Engineer: A lone glutamate projects from an alanine-rich helix in this site on a proteophosphoglycan from Fulvimarina pelagi.

The target: MMNDTNRTDSAGLAALAARAEGASATGAPVERWNPPYCGKIDMRIARDGRWFYQGSPIERPSLVRLFASVLKVEGDGETYLVTPVEKLIITVEDAHFIAVEVARHLEGEEPALTFRTNIGDLVTAGPDHAIELPDVLDDAFTPYLLVRAGLRAKLSRPVAMEVAEWLEKDADGIFLRSGGVRFAGPKGGLADE

The starting nanobody, numbered sequentially like the target: QVQLQESGGGLVQPGGSLRLSCTASESIFFLYLMGWYRQISGKERELVARIYSEDDSTDYSDSVKGRFTITRDNTKNTVYLQMNSLKRGDTAVYYCNALIDYDDRISRIWGQGTQVTVSS

The two are predicted to dock like this:
């Protein structure tokens, strides 16, 4: 039993922030670290992309970006916050990020789709950042974008609708082109409205 | 730009006391924690004490627990380190450190250091 009159949600979060800042400031790729597992913490990324610690929203965008910079998905399918000295499981209800903007442009003669995430990252769909299109093109059309190393961004509804307008169709089916890559779209045909 | 200003170092006899202070410059920021590290000559920098701004909880290294006390002045962005029962092994350069949110970036900042010398 712990009598912890000095502990609050803020104290615990600030201590974690200090360790995360130390890790992030090194510039080292999080993927290279294999620290000991130190348990699960009550940190949650909700379906809408908001972050919570012990039930309270993490409201400062800079703090969310800091924690996001040290996320790692491992082979067990769990999402970890990783520092050089520890890794901690967090809860992710759907995706780690939300893609909130998209722009279509040309790189040479090929189209490229660049997405902005809710934490400010810019990601161009292509060989290094696959986009997963749903099997059915309907009102629930919700693609996911690989940001890095198992971390995905769910396309927001407005962004998903923009992407749907850029789907192409040929004899082999529906697809999306970006970054020199052809991403297969709905395979069983279009959903009836 | 946020800077840390330390004061209070000096020469003291064993068993004596000193009080260090550290003030963060006025700026637009959110303060997560402030604290003190020290570097004993020939050794790596080590944590001495820190205090978390939102609840005033504290961490101390084992070597100073019971002898040093860190406190914070909520109105001044200032922390104090009261150092009692000083020993020769406490001789070091003491650095103030803060974790802040400034200009939408979380970063750690350091003071320039203040010398504490414990000798007879």
């Amino acid at each position: 039993m712990m009598n912890d009159t000095n502990r609050t949600d803020s104290a615990g979060l600030a201590a974690l922030a200090a360790r995360a800042e130390g890790a992030s400031a090194t510039g080292a790729p999080v993927e290279r670290w294999n620290p000991p597992y130190c348990g699960k913490i009550d940190m949650r990324i909700a379906r809408d992309g908001r972050w919570f610690y012990q039930g309270s929203p993490i409201e400062r965008p800079s703090l969310v970006r800091l924690f996001a910079s040290v996320l790692k998905v491992e082979g067990d399918g769990e999402t970890y916050l990783v520092t050089p000295v520890e890794k901690l499981i967090i809860t992710v209800e759907d995706a780690h990020f939300i893609a909130v903007e998209v722009a279509r442009h040309l790189e040479g003669e090929e189209p490229a789709l660049t997405f902005r995430t809710n934490i400010g990252d810019l990601v161009t769909a292509g060989p290094d950042h696959a986009i997963e299109l749903p099997d059915v093109l309907d009102d629930a059309f919700t693609p996911y974008l690989l940001v890095r190393a198992g971390l995905r961004a769910k396309l927001s509804r407005p962004v998903a609708m923009e992407v749907a307008e850029w789907l192409e169709k040929d004899a082999d089916g529906i697809f999306l082109r970006s970054g020199g890559v052809r991403f297969a779209g709905p395979k069983g045909g279009l959903a009836d409205e | 730009q946020v800077q840390l200003q330390e004061s209070g170092g000096g020469l003291v006899q064993p068993g004596g006391s000193l009080r260090l202070s550290c003030t963060a410059s006025e700026s637009i920021f959110f303060l997560y924690l402030m604290g003190w590290y020290r570097q004993i000559s020939g050794k790596e920098r080590e944590l001495v004490a820190r205090i978390y701004s939102e609840d005033d909880s504290t961490d101390y290294s084992d070597s100073v627990k019971g002898r040093f006390t860190i406190t914070r002045d909520n109105t001044k962005n200032t922390v104090y380190l009261q150092m009692n029962s000083l020993k020769r092994g406490d001789t070091a350069v003491y650095y103030c450190n803060a974790l802040i949110d400034y200009d939408d970036r979380i970063s750690r900042i350091w003071g320039q250091g203040t010398q504490v010398t414990v000798s007879s």

What is the evidence here?

Analyst: Every structure and outcome is computed, and none rests on a binding measurement.

Engineer: What does R108Q in the binder's CDR3 do?

Analyst: Predicted affinity rises. Arg108 forms a salt bridge with that glutamate, target Glu21, and hydrogen-bonds to the backbone of target Ala18. Gln108 keeps the backbone bond, packs against both residues and hydrogen-bonds to Glu21, so a shorter, neutral amide may fit better. Elsewhere, binder Leu33 gains contact with target Ala14, while binder Tyr32 and Ile106 lose target Leu63 and Glu21, respectively. This becomes the running best.

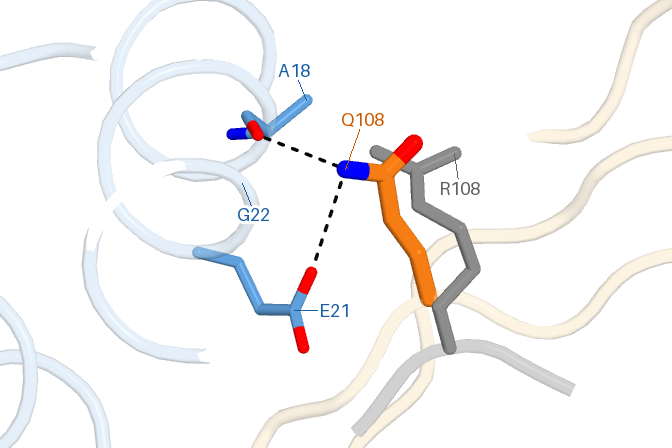
R108Q beside target Ala18, Glu21 and Gly22, with the old side chain gray, the new orange and target residues blue. These views use one predicted model apiece and draw its polar contacts as dashes; the description keeps to bonds found in a majority of the models.

Engineer: And D59S/L99H?

Analyst: Predicted binding is greatly reduced, with no reliable pose. Binder Asp59 pairs with target Arg7, and binder Leu99 rests on target Ala17, Ala18 and Glu21. Lost charge or a polar ring against alanines could be responsible.

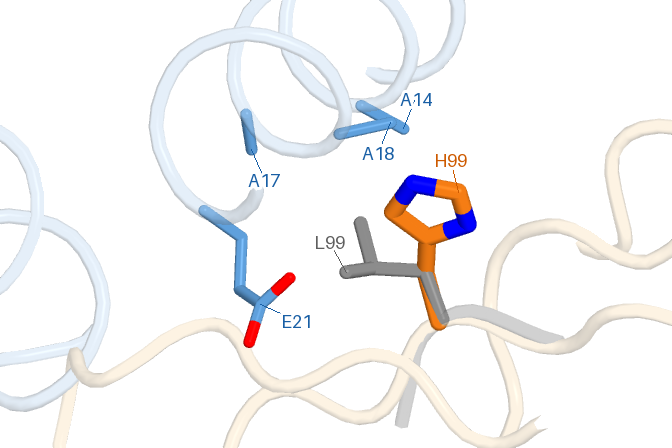
L99H overlaid on the earlier pose, near target Ala17, Ala18 and Glu21.

Engineer: How does R50L/S57V/D59N fare in CDR2?

Analyst: The modelled interaction gets far weaker, and placement becomes uncertain. Binder Arg50 only grazes target Ala15 and Ala18, but Ser57 and Asp59 both engage target Arg7. Valine lacks the hydroxyl and asparagine the charge, which may leave that arginine poorly held.

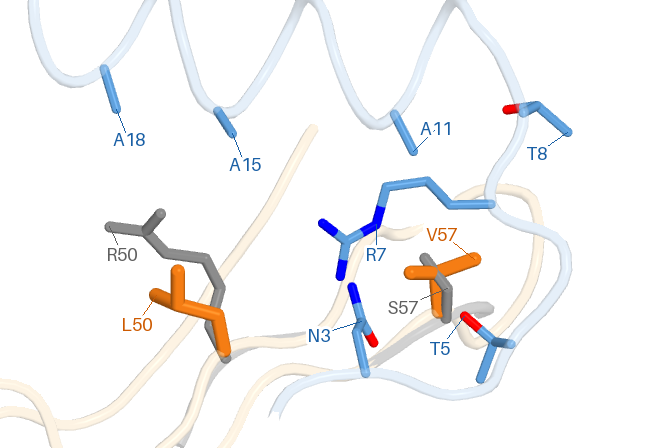
S57V/R50L on the earlier pose, near target Arg7, Ala15 and Ala18.

Engineer: What about Y32L/R50E/D104Q?

Analyst: The combination is predicted to be very harmful, leaving no dependable pose. In the running best, binder Tyr32 touches target Ala14 and hydrogen-bonds to Arg60, while binder Asp104 pairs with target Arg65. The replacements remove that hydroxyl and charge and reverse the charge at binder position 50, so blame cannot be assigned.

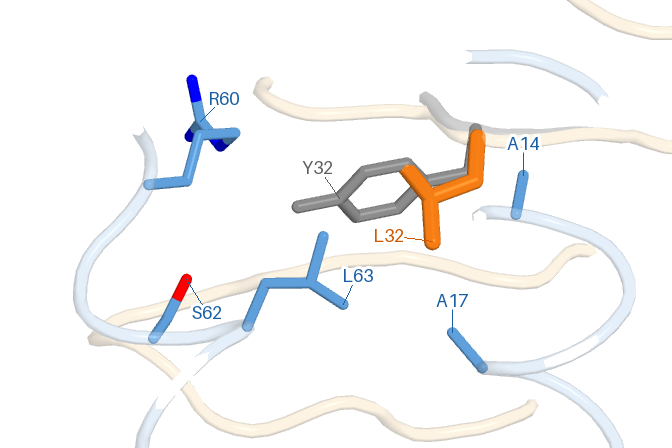
Y32L on the earlier pose, near target Ala14, Arg60 and Leu63.

Engineer: And I106F alone, in CDR3?

Analyst: Predicted affinity falls sharply, and the binder finds no convincing position. Its Ile106 nestles against target Ser62, Leu63 and Leu66. Phenylalanine is also hydrophobic, so its size or shape is the likely problem.

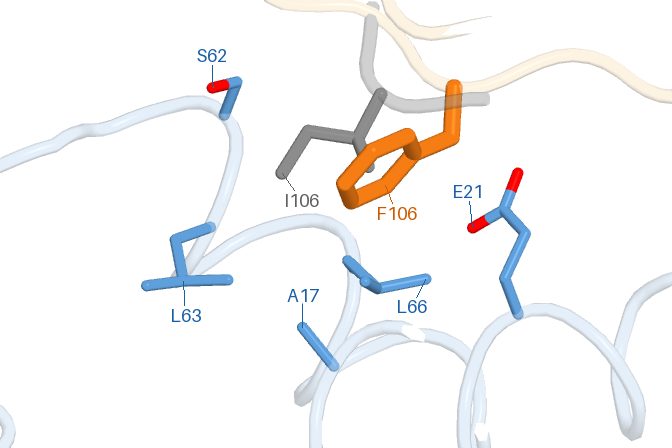
I106F beside target Ser62, Leu63 and Leu66.

Engineer: What happens with Y52E in CDR2?

Analyst: Predicted binding is drastically reduced, without a trustworthy pose. Binder Tyr52 lies across target Arg7, Ala11, Ala14 and Ala15. Despite the nearby arginine, a carboxylate probably cannot substitute for a ring covering alanine methyl groups.

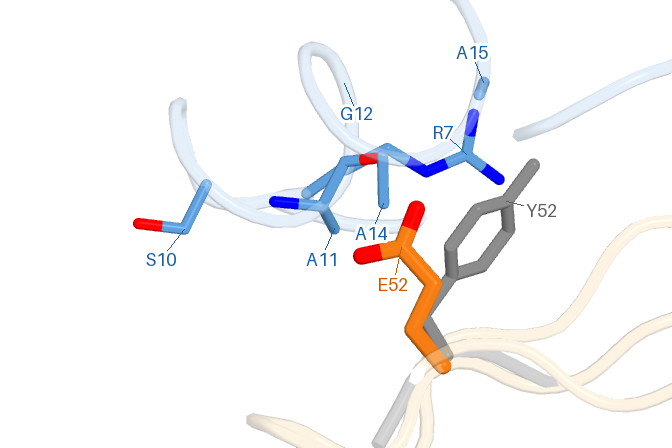
Y52E on the earlier pose, near target Arg7, Ala11, Ala14 and Ala15.

Engineer: And F30Y/Y52R?

Analyst: The modelled interaction gets much weaker, and the pose is unresolved. Binder Phe30, in CDR1, leans on target Arg60. Tyrosine keeps that ring, whereas position 52 trades its ring for a positive charge near target Arg7. The latter seems likelier to hurt, though this round cannot separate them.

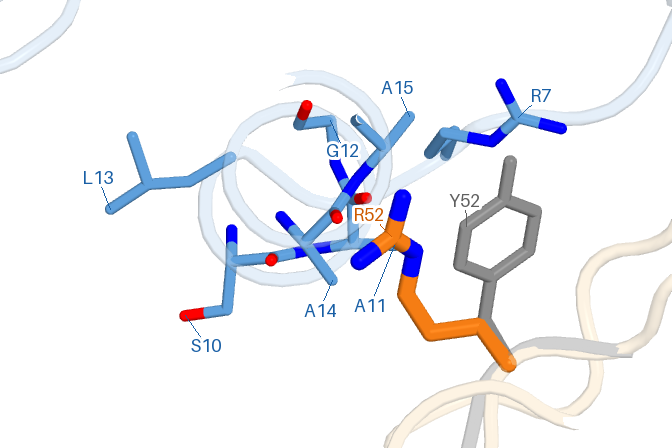
Y52R on the earlier pose, near target Arg7, Ala11 and Ala14.

Engineer: What does Y32E/D104Y give?

Analyst: Predicted affinity falls steeply, with no credible placement. The binder gives up both the ring against target Ala14 and the acid paired with target Arg65. Either loss might suffice.

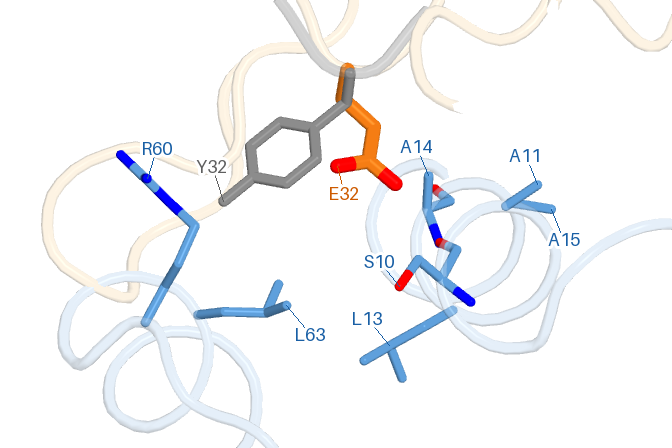
Y32E on the earlier pose, near target Ala14, Arg60 and Leu63.

Engineer: How about F30Y/D101E/I106N?

Analyst: Together they are predicted to be severely harmful, and no firm pose emerges. Besides the added hydroxyl near target Arg60, the binder lengthens Asp101, which pairs with Arg60 and hydrogen-bonds to target Ser62. That could upset both bonds, while Asn106 would bring a polar amide to the target's leucines.

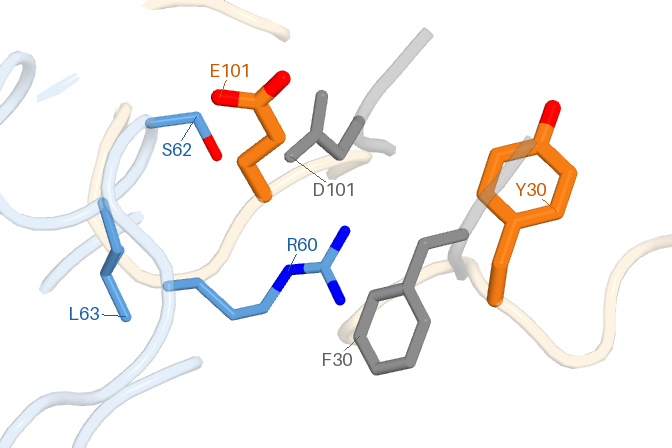
F30Y/D101E on the earlier pose, near target Arg60, Ser62 and Leu63.

Engineer: And F30L/Y32K/Y52S?

Analyst: Predicted binding is heavily reduced, and the complex is poorly defined. Three binder rings that cover target Arg60 and the alanine patch disappear together. Lost packing is a plausible cause, as is lysine's charge near Arg60.

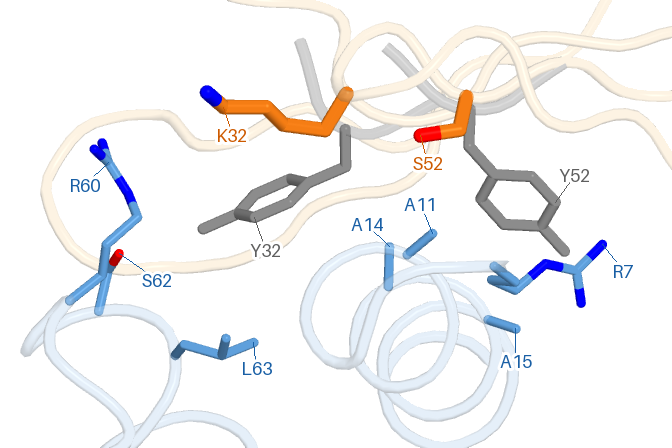
Y32K/Y52S on the earlier pose, near target Ala11, Ala14 and Arg60.

Engineer: What does Y52K do by itself?

Analyst: The modelled interaction gets far weaker, again without a settled pose. With either charge failing at binder position 52, the target's alanines appear to favor a broad, uncharged partner.

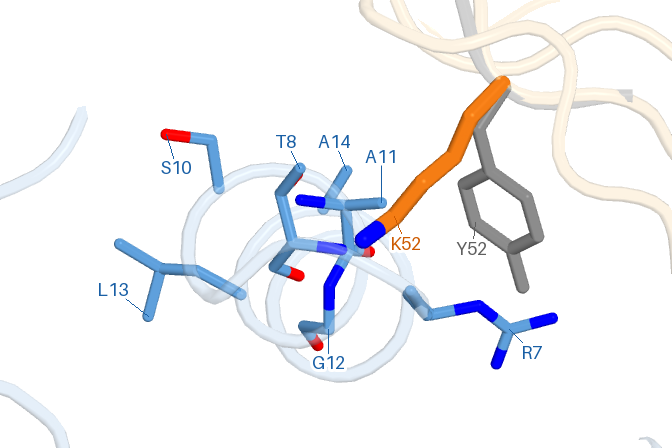
Y52K on the earlier pose, near target Arg7, Ala11 and Ala14.

Engineer: And F30Y/Y52F/T58M?

Analyst: Predicted binding is improved, making this the running best. Binder Tyr30 still meets target Arg60, and Phe52 keeps the old tyrosine's packing, so that hydroxyl looks dispensable. Binder Met58 only brushes target Arg7, losing threonine's backbone hydrogen bond. These contacts do not explain the gain, and no single replacement can be credited.

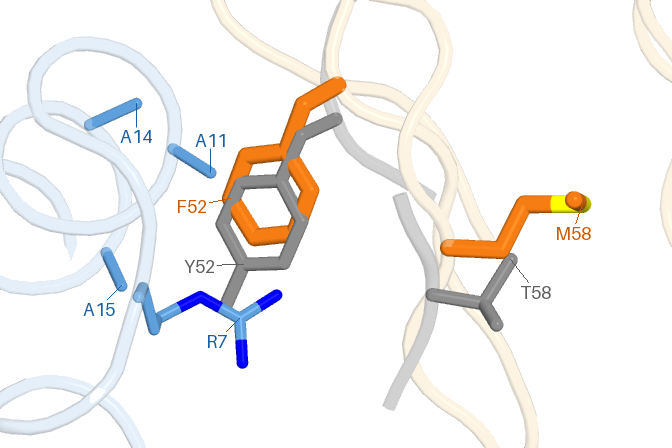
Y52F/T58M beside target Arg7, Ala11, Ala14 and Ala15.

Engineer: What comes of D103R/I106V in CDR3?

Analyst: Predicted affinity rises, and both join the running best. Binder position 103 makes no lasting target contact before or after. Val106 keeps isoleucine's contacts with target Ser62, Leu63 and Leu66. A compact branched side chain seems to fit, but the source of the gain is unclear.

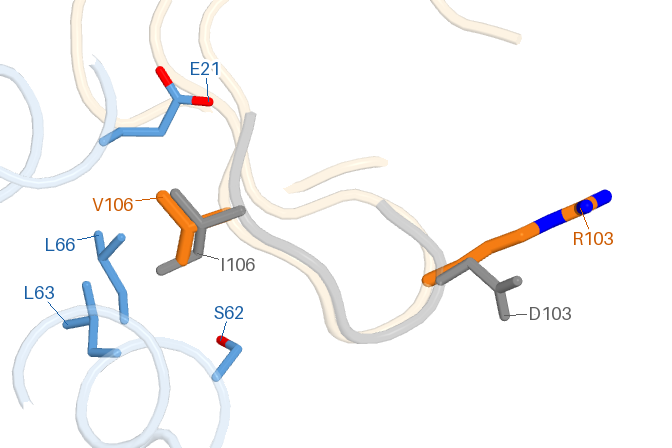
I106V/D103R, with target Glu21, Ser62, Leu63 and Leu66.

Engineer: And Y30F/F52N/S107A?

Analyst: This set is predicted to be very harmful. Binder position 30 still meets target Arg60, and 107 still grazes Glu21, but Asn52 only skims Ala14. The pose shifts, and binder Tyr32, Glu54 and Asp55 lose their respective contacts with target Ala14, Ser10 and the Thr8 backbone. Losing the ring at 52 is the likeliest cause.

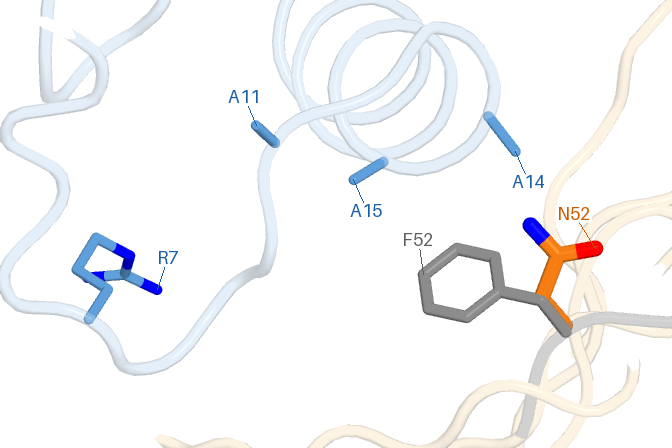
F52N beside target Arg7, Ala11, Ala14 and Ala15.

Engineer: What about Y32E on its own?

Analyst: Predicted affinity falls a long way, with no reliable pose. Binder Tyr32 now packs against target Ala14 and Arg60. Glutamate could in principle pair with the arginine, but apparently cannot make up for the ring.

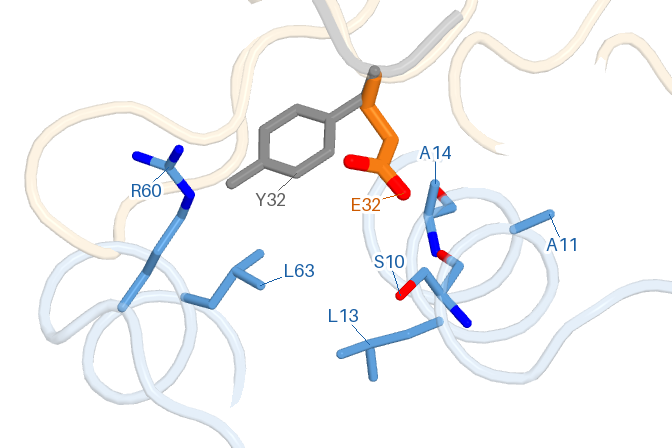
Y32E on the earlier pose, near target Ala14, Arg60 and Leu63.

Engineer: Which design is best overall?

Analyst: The one carrying F30Y/Y52F/T58M/D103R/I106V/R108Q, with a confidently modelled interface and predicted binding greatly improved over the start.

Its sequence: QVQLQESGGGLVQPGGSLRLSCTASESIFYLYLMGWYRQISGKERELVARIFSEDDSMDYSDSVKGRFTITRDNTKNTVYLQMNSLKRGDTAVYYCNALIDYRDRVSQIWGQGTQVTVSS

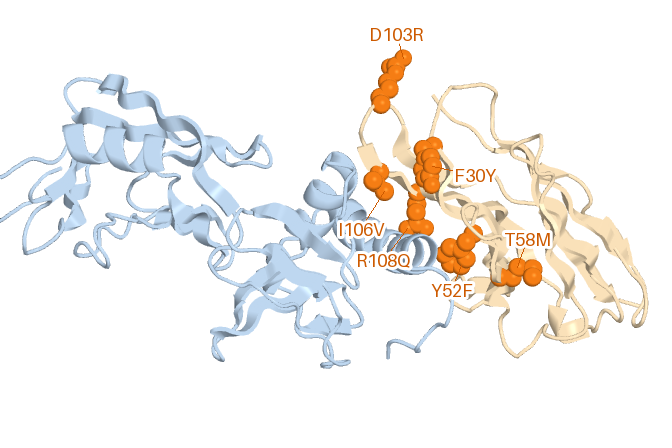
The final complex, target pale blue and binder pale orange, with side chains that differ from the start as orange spheres.

Engineer: What does this target want from a binder?

Analyst: The predictions favor aromatic rings at binder positions 32 and 52 over the target's alanine patch, valine or isoleucine at 106 against Leu63 and Leu66, and glutamine at 108 beside Glu21. The best design also keeps a ring at 30, Leu99, and aspartates at 59, 101 and 104 facing target Arg7, Arg60 and Arg65, though these are only ever replaced in combination. The clearest things to avoid are a charge at 52, glutamate at 32 and a bulky ring at 106.